How can an antibody grip a surface that mixes exposed aromatic rings, acidic side chains and basic loops? Burying the rings is attractive, but each charge covered along with them needs a partner or continued access to water. That is the problem posed by the RNA-binding domain of transcription termination factor Rho from Mycobacterium tuberculosis.

Target: VQPVAGILDVLDNYAFVRTSGYLPGPHDVYVSMNMVRKNGMRRGDAVTGAVRVPKEGEQPNQRQKFNPLVRLDSINGGS

Starting antibody Fv: VH: EVQLVQSGAEVKKPGASVKVSCKASGYTFTSYAMHWVRQAPGQGLEWIGYIDLSDGDITYRRKFQGRVTMTADTSTSTVYMELSSLRSEDTAVYYCARSIFMYFPGGGIGYWGQGTLVTVSS VL: DVQVTQSPSSLSASVGDRVTITCRSSQSLSPYGGIYLFSWYLHKPGKAPQLLIYEASKLESGVPDRFSGSGSGTDFTLTISSLQPEDFATYYCQQAKNGLYTFGQGTKVEIK

The two are predicted to dock like this:
């Protein structure tokens, strides 16, 4: 896993941690809507946590569209 | 070689519960979401909800909220769907089905179990 | 809830025909990075459904290229360029919006 920090954007079916500002970018991190709801996260929150990045040579029947947030460490400086 | 093998047909009376199992093999069980979808006789496909095994996210269609429970046993790579307070209109074939992308339930539902017929009759 | 309406509900066709099925959502999809969460499935009685198209236009592995998908916003289309005997089935579209996964009511493609 790798550390991540950015601004939460909450969309219709997705949430993402924007690592390059608040517009869509190639390194944005996917956040499940359940995690958003459970933690009371809002669009614009400053988020830190850990992201899972796929390694080369993973099984051929496994496809990863986005890098997921796997651990939430802080919201706006608080845990 | 992804396989999803479901438990056998069930016959239930109104008011009872049913628990359908879905045993997965051929992939990393804890990296994907498992959807449940049903089809009543003469009707189309109806989405029930999913359990995302990668983060524990469980989401149900509002219609089923309060009557459905989805669980998993990672030691046996098995997902369960329990539907309670059964009615005749719950008679359907129930499918488990895996998302196509790791860590993301929304990209399509690509691998389906063989289906489990649940019949609710008095 | 978002409603998704397929048309037609059924059609009769011959082998070799071009077939077009449409779905209309009651609410416009908002893509992320140009990606629409919209899929098409084939379903035959006694068989499990089969994913044909994901992300509106991408062909799932192992699906023949006579199947294609297009569309944006509220209107999405599945096309079978030359119908084959194994294509007589019921087809479903499916969208994701607001955390909900909604199937259309289905289109039955029958042999003429």
């Amino acid at each position: 896993v790798q550390p991540v920090a950015g601004i939460l954007d909450v969309l219709d079916n997705y949430a993402f941690v924007r690592t390059s500002g608040y517009l869509p970018g190639p390194h944005d991190v996917y956040v499940s809507m359940n995690m958003v709801r459970k933690n009371g996260m809002r669009r614009g929150d400053a988020v830190t946590g850990a992201v899972r990045v796929p390694k080369e040579g993973e099984q051929p029947n496994q496809r990863q569209k986005f890098n997921p947030l796997v651990r939430l460490d802080s919201i706006n400086g608080g845990s | 070689e992804v396989q999803l093998v479901q438990s056998g047909a069930e016959v239930k009376k109104p008011g009872a519960s049913v628990k359908v199992s879905c045993k997965a093999s051929g992939y990393t069980f804890t990296s994907y979401a498992m959807h449940w979808v049903r089809q009543a006789p003469g009707q189309g496909l109806e989405w029930i909800g999913y359990i995302d095994l990668s983060d524990g996210d469980i989401t149900y269609r509002r219609k089923f909220q309060g009557r459905v429970t989805m669980t998993a046993d990672t030691s046996t790579s098995t997902v369960y769907m329990e539907l309670s307070s059964l009615r005749s209109e719950d008679t359907a074939v129930y499918y488990c089905a895996r998302s196509i992308f790791m860590y993301f339930p929304g990209g399509g539902i690509g691998y389906w179990g063989q289906g489990t017929l649940v019949t609710v009759s008095s | 809830d978002v409603q998704v309406t397929q048309s037609p509900s059924s059609l009769s066709a011959s082998v070799g025909d071009r077939v077009t099925i449409t779905c209309r959502s009651s609410q416009s999809l908002s893509p992320y990075g140009g990606i629409y969460l919209f899929s098409w499935y084939l379903h035959k009685p006694g068989k499990a459904p089969q994913l044909l198209i994901y992300e509106a236009s991408k062909l799932e592995s192992g699906v023949p290229d006579r199947f294609s998908g297009s569309g944006s916003g509220t209107d999405f289309t599945l096309t079978i360029s030359s119908l084959q005997p194994e294509d007589f089935a019921t087809y479903y579209c499916q969208q994701a919006k607001n955390g909900l996964y909604t199937f259309g009511q289905g289109t039955k493609v029958e042999i003429k």

All structures here are modelled, and every verdict on binding is computed from them, not measured. Numbering is sequential along each chain; antibody residues are marked VH or VL, and unmarked ones are Rho's. Each mutant is built on and compared with the baseline, the best design so far. Initially, VH CDR3 lies along Rho's Q62–P68 loop, while VL Y32 covers a patch around L11 and F16.

What does VL E60A do?

Prediction: It is tolerated, and the baseline stays. Alanine gives up the salt bridge to R63, but VL Y54 gains a hydrogen bond to that arginine, which may compensate.

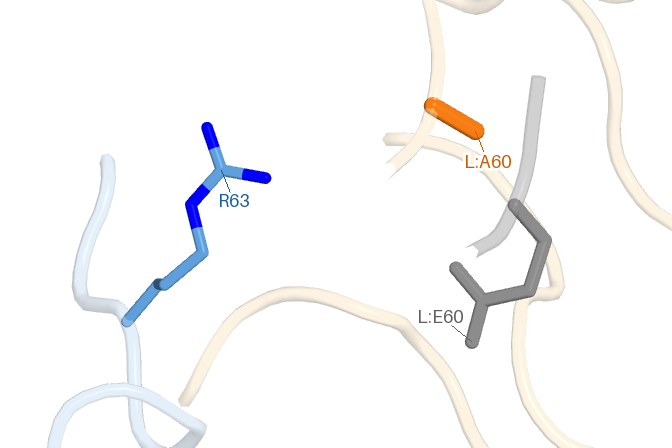
VL E60A beside R63, with the old side chain gray, the new one orange and the target blue. Dashes in these pictures mark polar contacts in a single prediction; the text counts only contacts that most of the models share.

How does VH I100N with VL G33L/L37P fare?

Prediction: Little changes, so the edits are dropped. The asparagine trades packing on R63 for a hydrogen bond, the leucine reaches P24 and G25, and the proline rests against N13 and Y14. Added contact need not mean added benefit.

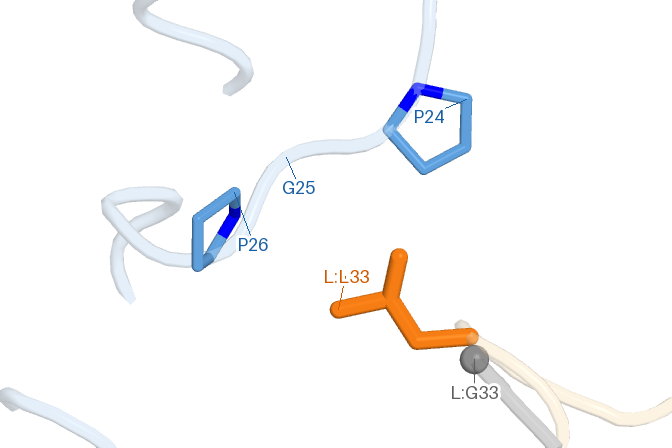
VL G33L with Rho's P24, G25 and P26.

What about VH D55H/P105D with VL L37Y?

Prediction: This mutant is neutral and is set aside. Histidine replaces a hydrogen bond to S32 with packing against Y30 and S32. The aspartate, like the proline before it, only grazes Y30, while the larger side chain at VL 37 settles against Y14 and K65.

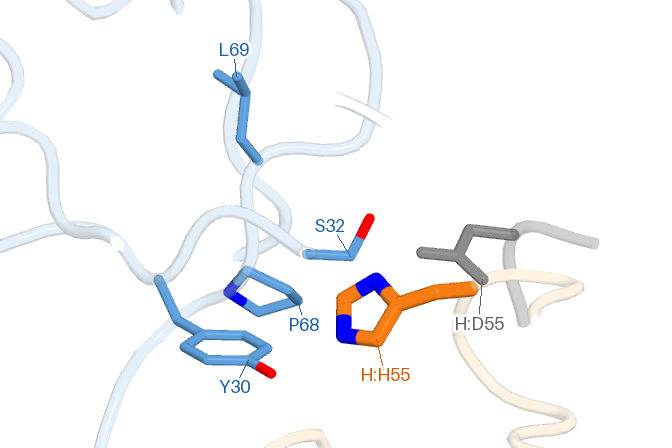
VH D55H near Y30, S32, P68 and L69.

What follows from reversing a charge with VL K97D?

Prediction: A slight gain, making this the baseline. The lysine has no steady partner, whereas the new residue forms a backbone hydrogen bond with Y14. VH Y50 and VH T59 also pick up hydrogen bonds to N13, so the benefit may reflect a small repositioning more than the charge itself.

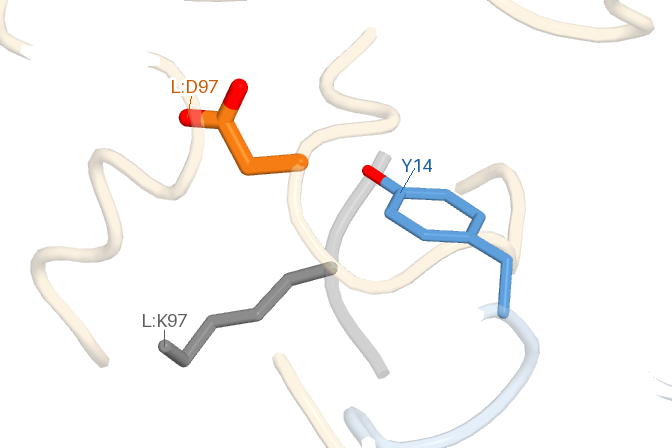
VL K97D beside Y14, with the old binder overlaid on the new pose.

How does the interface respond to VH T28N/Y50T?

Prediction: The pair is damaging and is discarded. VH 28 brushes Q62 before and after, but the short threonine at VH 50 loses the hydrogen bond to N13, and VH T59 lets go of N13 too. That loss is a plausible cause, though neither edit is tested alone.

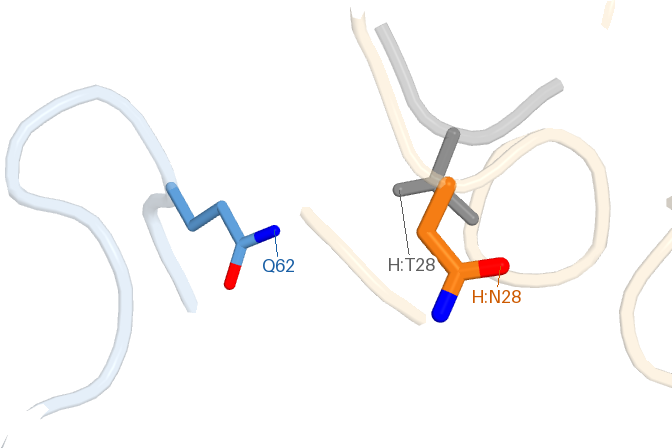
VH T28N next to Q62.

What happens with VH Y50E/T59Y and VL G99S?

Prediction: A large loss, so the baseline stands. All three original residues hydrogen-bond to N13, the glycine by a backbone bond. Disrupting this cluster may be responsible, but the mutant cannot be placed reliably on Rho, so its contacts are unknown.

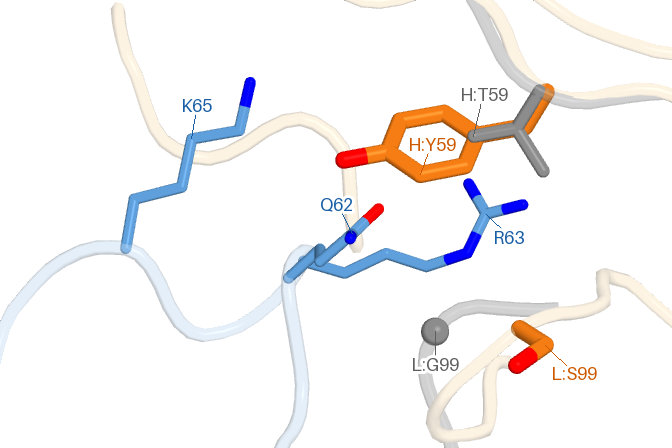
VH T59Y and VL G99S with Q62, R63 and K65, the old binder overlaid on the new pose.

Where does VH Y32F with VL Y32R/G99Q lead?

Prediction: The combination is advantageous and becomes the baseline. The phenylalanine firms up a glancing contact with Q62, and nearby VH residues engage N61 and Q62. The arginine lies against L11 and F16, where the tyrosine leaned on F66. The glutamine only skims D12 and N13, and all three hydrogen bonds of the N13 cluster disappear, suggesting that they are replaceable.

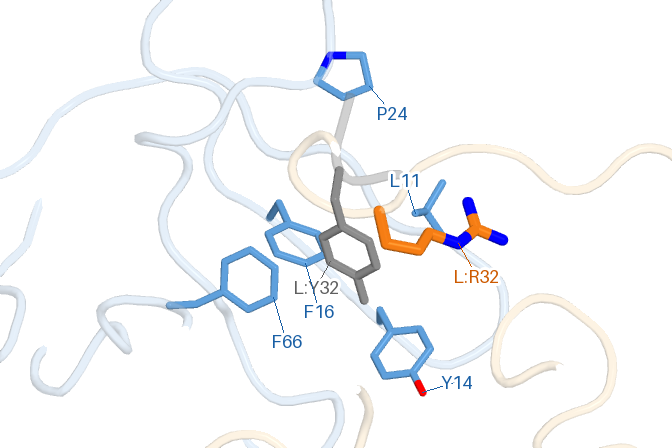
VL Y32R among L11, Y14, F16, P24 and F66.

What is the effect of VH I100L with VL D97K/L100V?

Prediction: No appreciable change, and nothing is kept. Leucine sits more firmly on R63, lysine forms a salt bridge with D12, and valine loses a faint contact with N13. Several VH contacts with N61 also vanish, perhaps cancelling the additions.

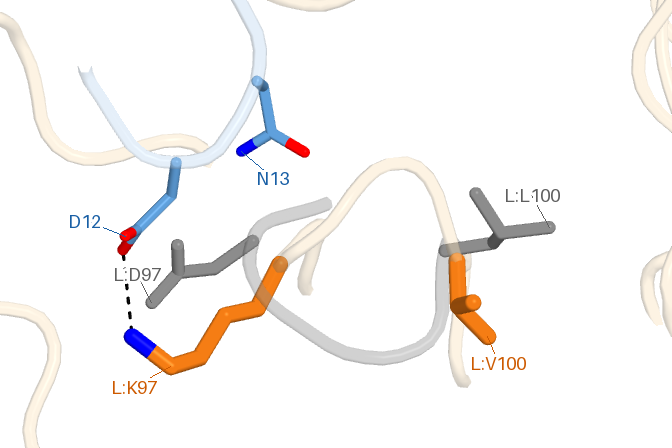
VL D97K/L100V near D12 and N13, with the old binder overlaid on the new pose.

How does VH P105Y compare?

Prediction: Tyrosine is tolerated but not adopted. Proline's packing on Y30 gives way to a hydrogen bond with the N13 backbone. The pose shifts and two VL hydrogen bonds to Y14 are lost, in what looks like an even exchange.

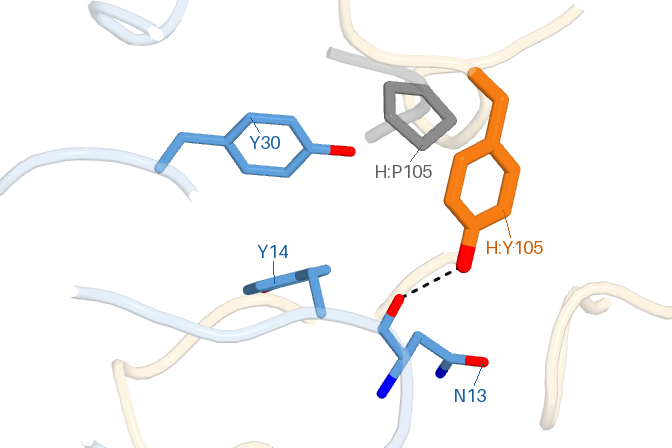
VH P105Y with N13, Y14 and Y30.

What if VL R32Y restores the starting residue?

Prediction: A loss, so arginine stays. This single edit shows that arginine is preferred in this setting, yet the local contacts do not explain why: tyrosine keeps L11 and F16 and adds hydrogen bonds to the Y14 and A15 backbones. Elsewhere, VH G26 releases N61 and VH P105 releases Y30, which may contribute.

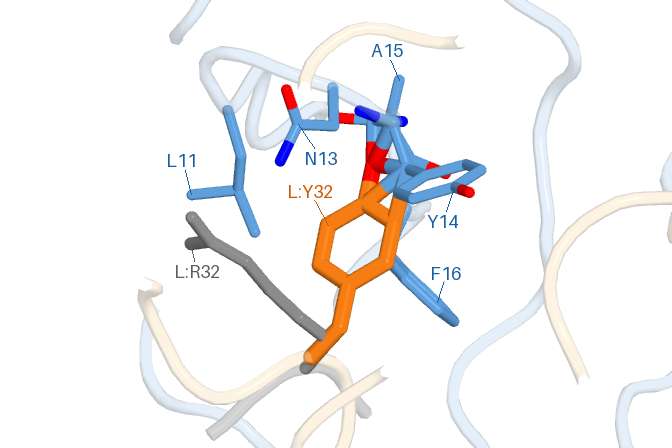
VL R32Y beside L11, N13, Y14, A15 and F16.

What comes of VH G107M with VL G33R?

Prediction: The pair is probably damaging and is left out. Both glycines make little contact, whereas methionine reaches K65 and F66, and arginine lies across L11, F16 and P24 and pairs with D28. Possible costs are the arginine's closeness to R18, repulsion between VL D97 and Rho's D12, and two lost hydrogen bonds to Y14.

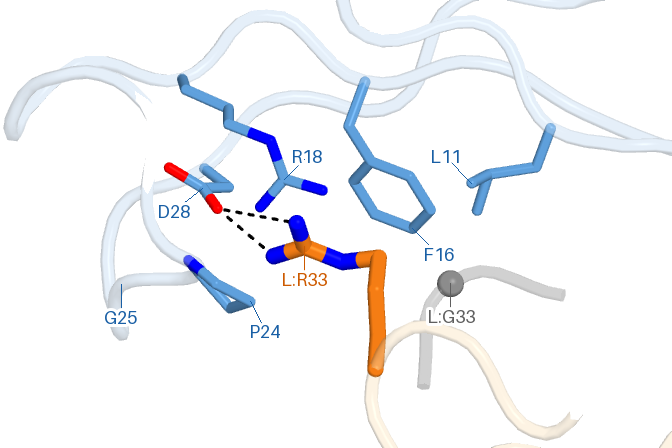
VL G33R with L11, F16, R18, P24, G25 and D28, the old binder overlaid on the new pose.

And VL P31D/G33R/D97K?

Prediction: A slight gain carries all three edits into the baseline. Aspartate hydrogen-bonds to Y14 where proline has no partner. Arginine again pairs with D28 despite nearby R18, and lysine turns a weak contact into a salt bridge with D12. Matching both target acids may help, though no single edit can take the credit.

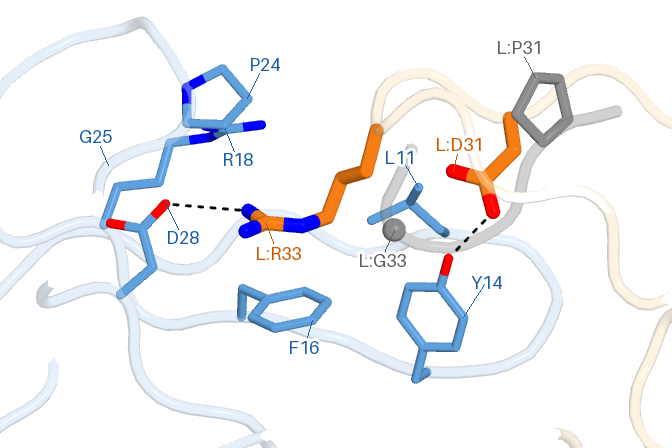
VL P31D/G33R with L11, Y14, F16, R18, P24, G25 and D28, the old binder overlaid on the new pose.

What do VH G106F and VL L37F do together?

Prediction: They are advantageous, and both join the baseline. The VH ring meets N13, which glycine does not steadily touch, and the VL ring keeps leucine's contact with N13 while adding Y14. Broad aromatic faces plausibly cover this loop's amide and ring more fully.

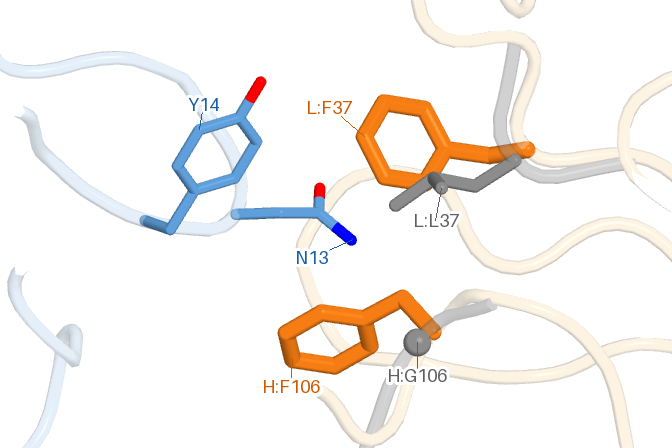
VL L37F and VH G106F around N13 and Y14.

How does VL N98F turn out?

Prediction: A slight loss leaves asparagine in place. Its backbone hydrogen bond with N13 disappears, and phenylalanine finds no lasting partner. The bulky ring may disturb the loop shape that presents this bond.

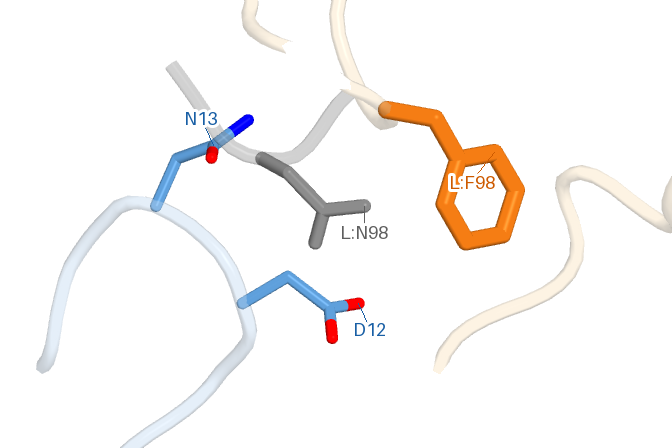
VL N98F near D12 and N13.

The best design overall carries VH Y32F/G106F and VL P31D/Y32R/G33R/L37F/G99Q, with VL 97 back to lysine. It shows a large predicted gain over the start, with moderate confidence in the modelled interface.

Final design: VH: EVQLVQSGAEVKKPGASVKVSCKASGYTFTSFAMHWVRQAPGQGLEWIGYIDLSDGDITYRRKFQGRVTMTADTSTSTVYMELSSLRSEDTAVYYCARSIFMYFPFGGIGYWGQGTLVTVSS VL: DVQVTQSPSSLSASVGDRVTITCRSSQSLSDRRGIYFFSWYLHKPGKAPQLLIYEASKLESGVPDRFSGSGSGTDFTLTISSLQPEDFATYYCQQAKNQLYTFGQGTKVEIK

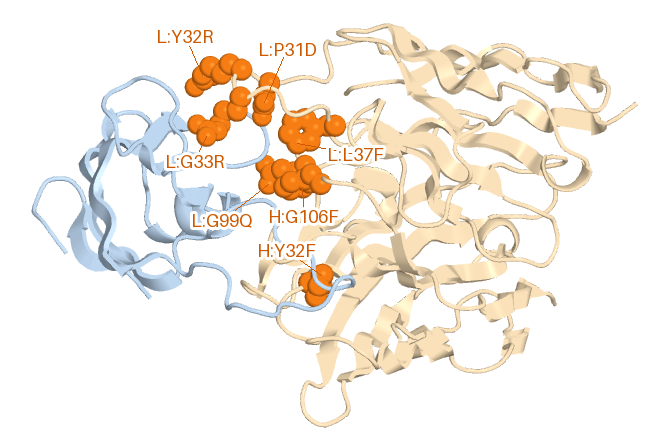
The final complex, with Rho pale blue, the antibody pale orange and side chains that differ from the start as orange spheres.

What, then, does Rho want from a binder? The predictions favor a hydrophobic, aromatic VH CDR3: VH I100, VH F101 and VH M102 lie on R63, the methionine adding a backbone-to-backbone hydrogen bond, while VH Y103 covers Q64 and P68 and VH F104 meets Y14, Y30 and F66. VH F32 supports Q62, and phenylalanines at VH 106 and VL 37, favored as a pair, cover N13 and Y14.

Around this core, the favored design matches charges locally. VL R32 pairs with D9, VL R33 with D28 and VL K97 with D12, while VL E55 and VH D57 face K65 and R37. Not every bridge matters equally: VL E60's appears dispensable, and the preferred charge at VL 97 seems to depend on its surroundings. The predictions argue against tyrosine at VL 32, phenylalanine at VL 98, and stripping contacts from N13 without compensation elsewhere.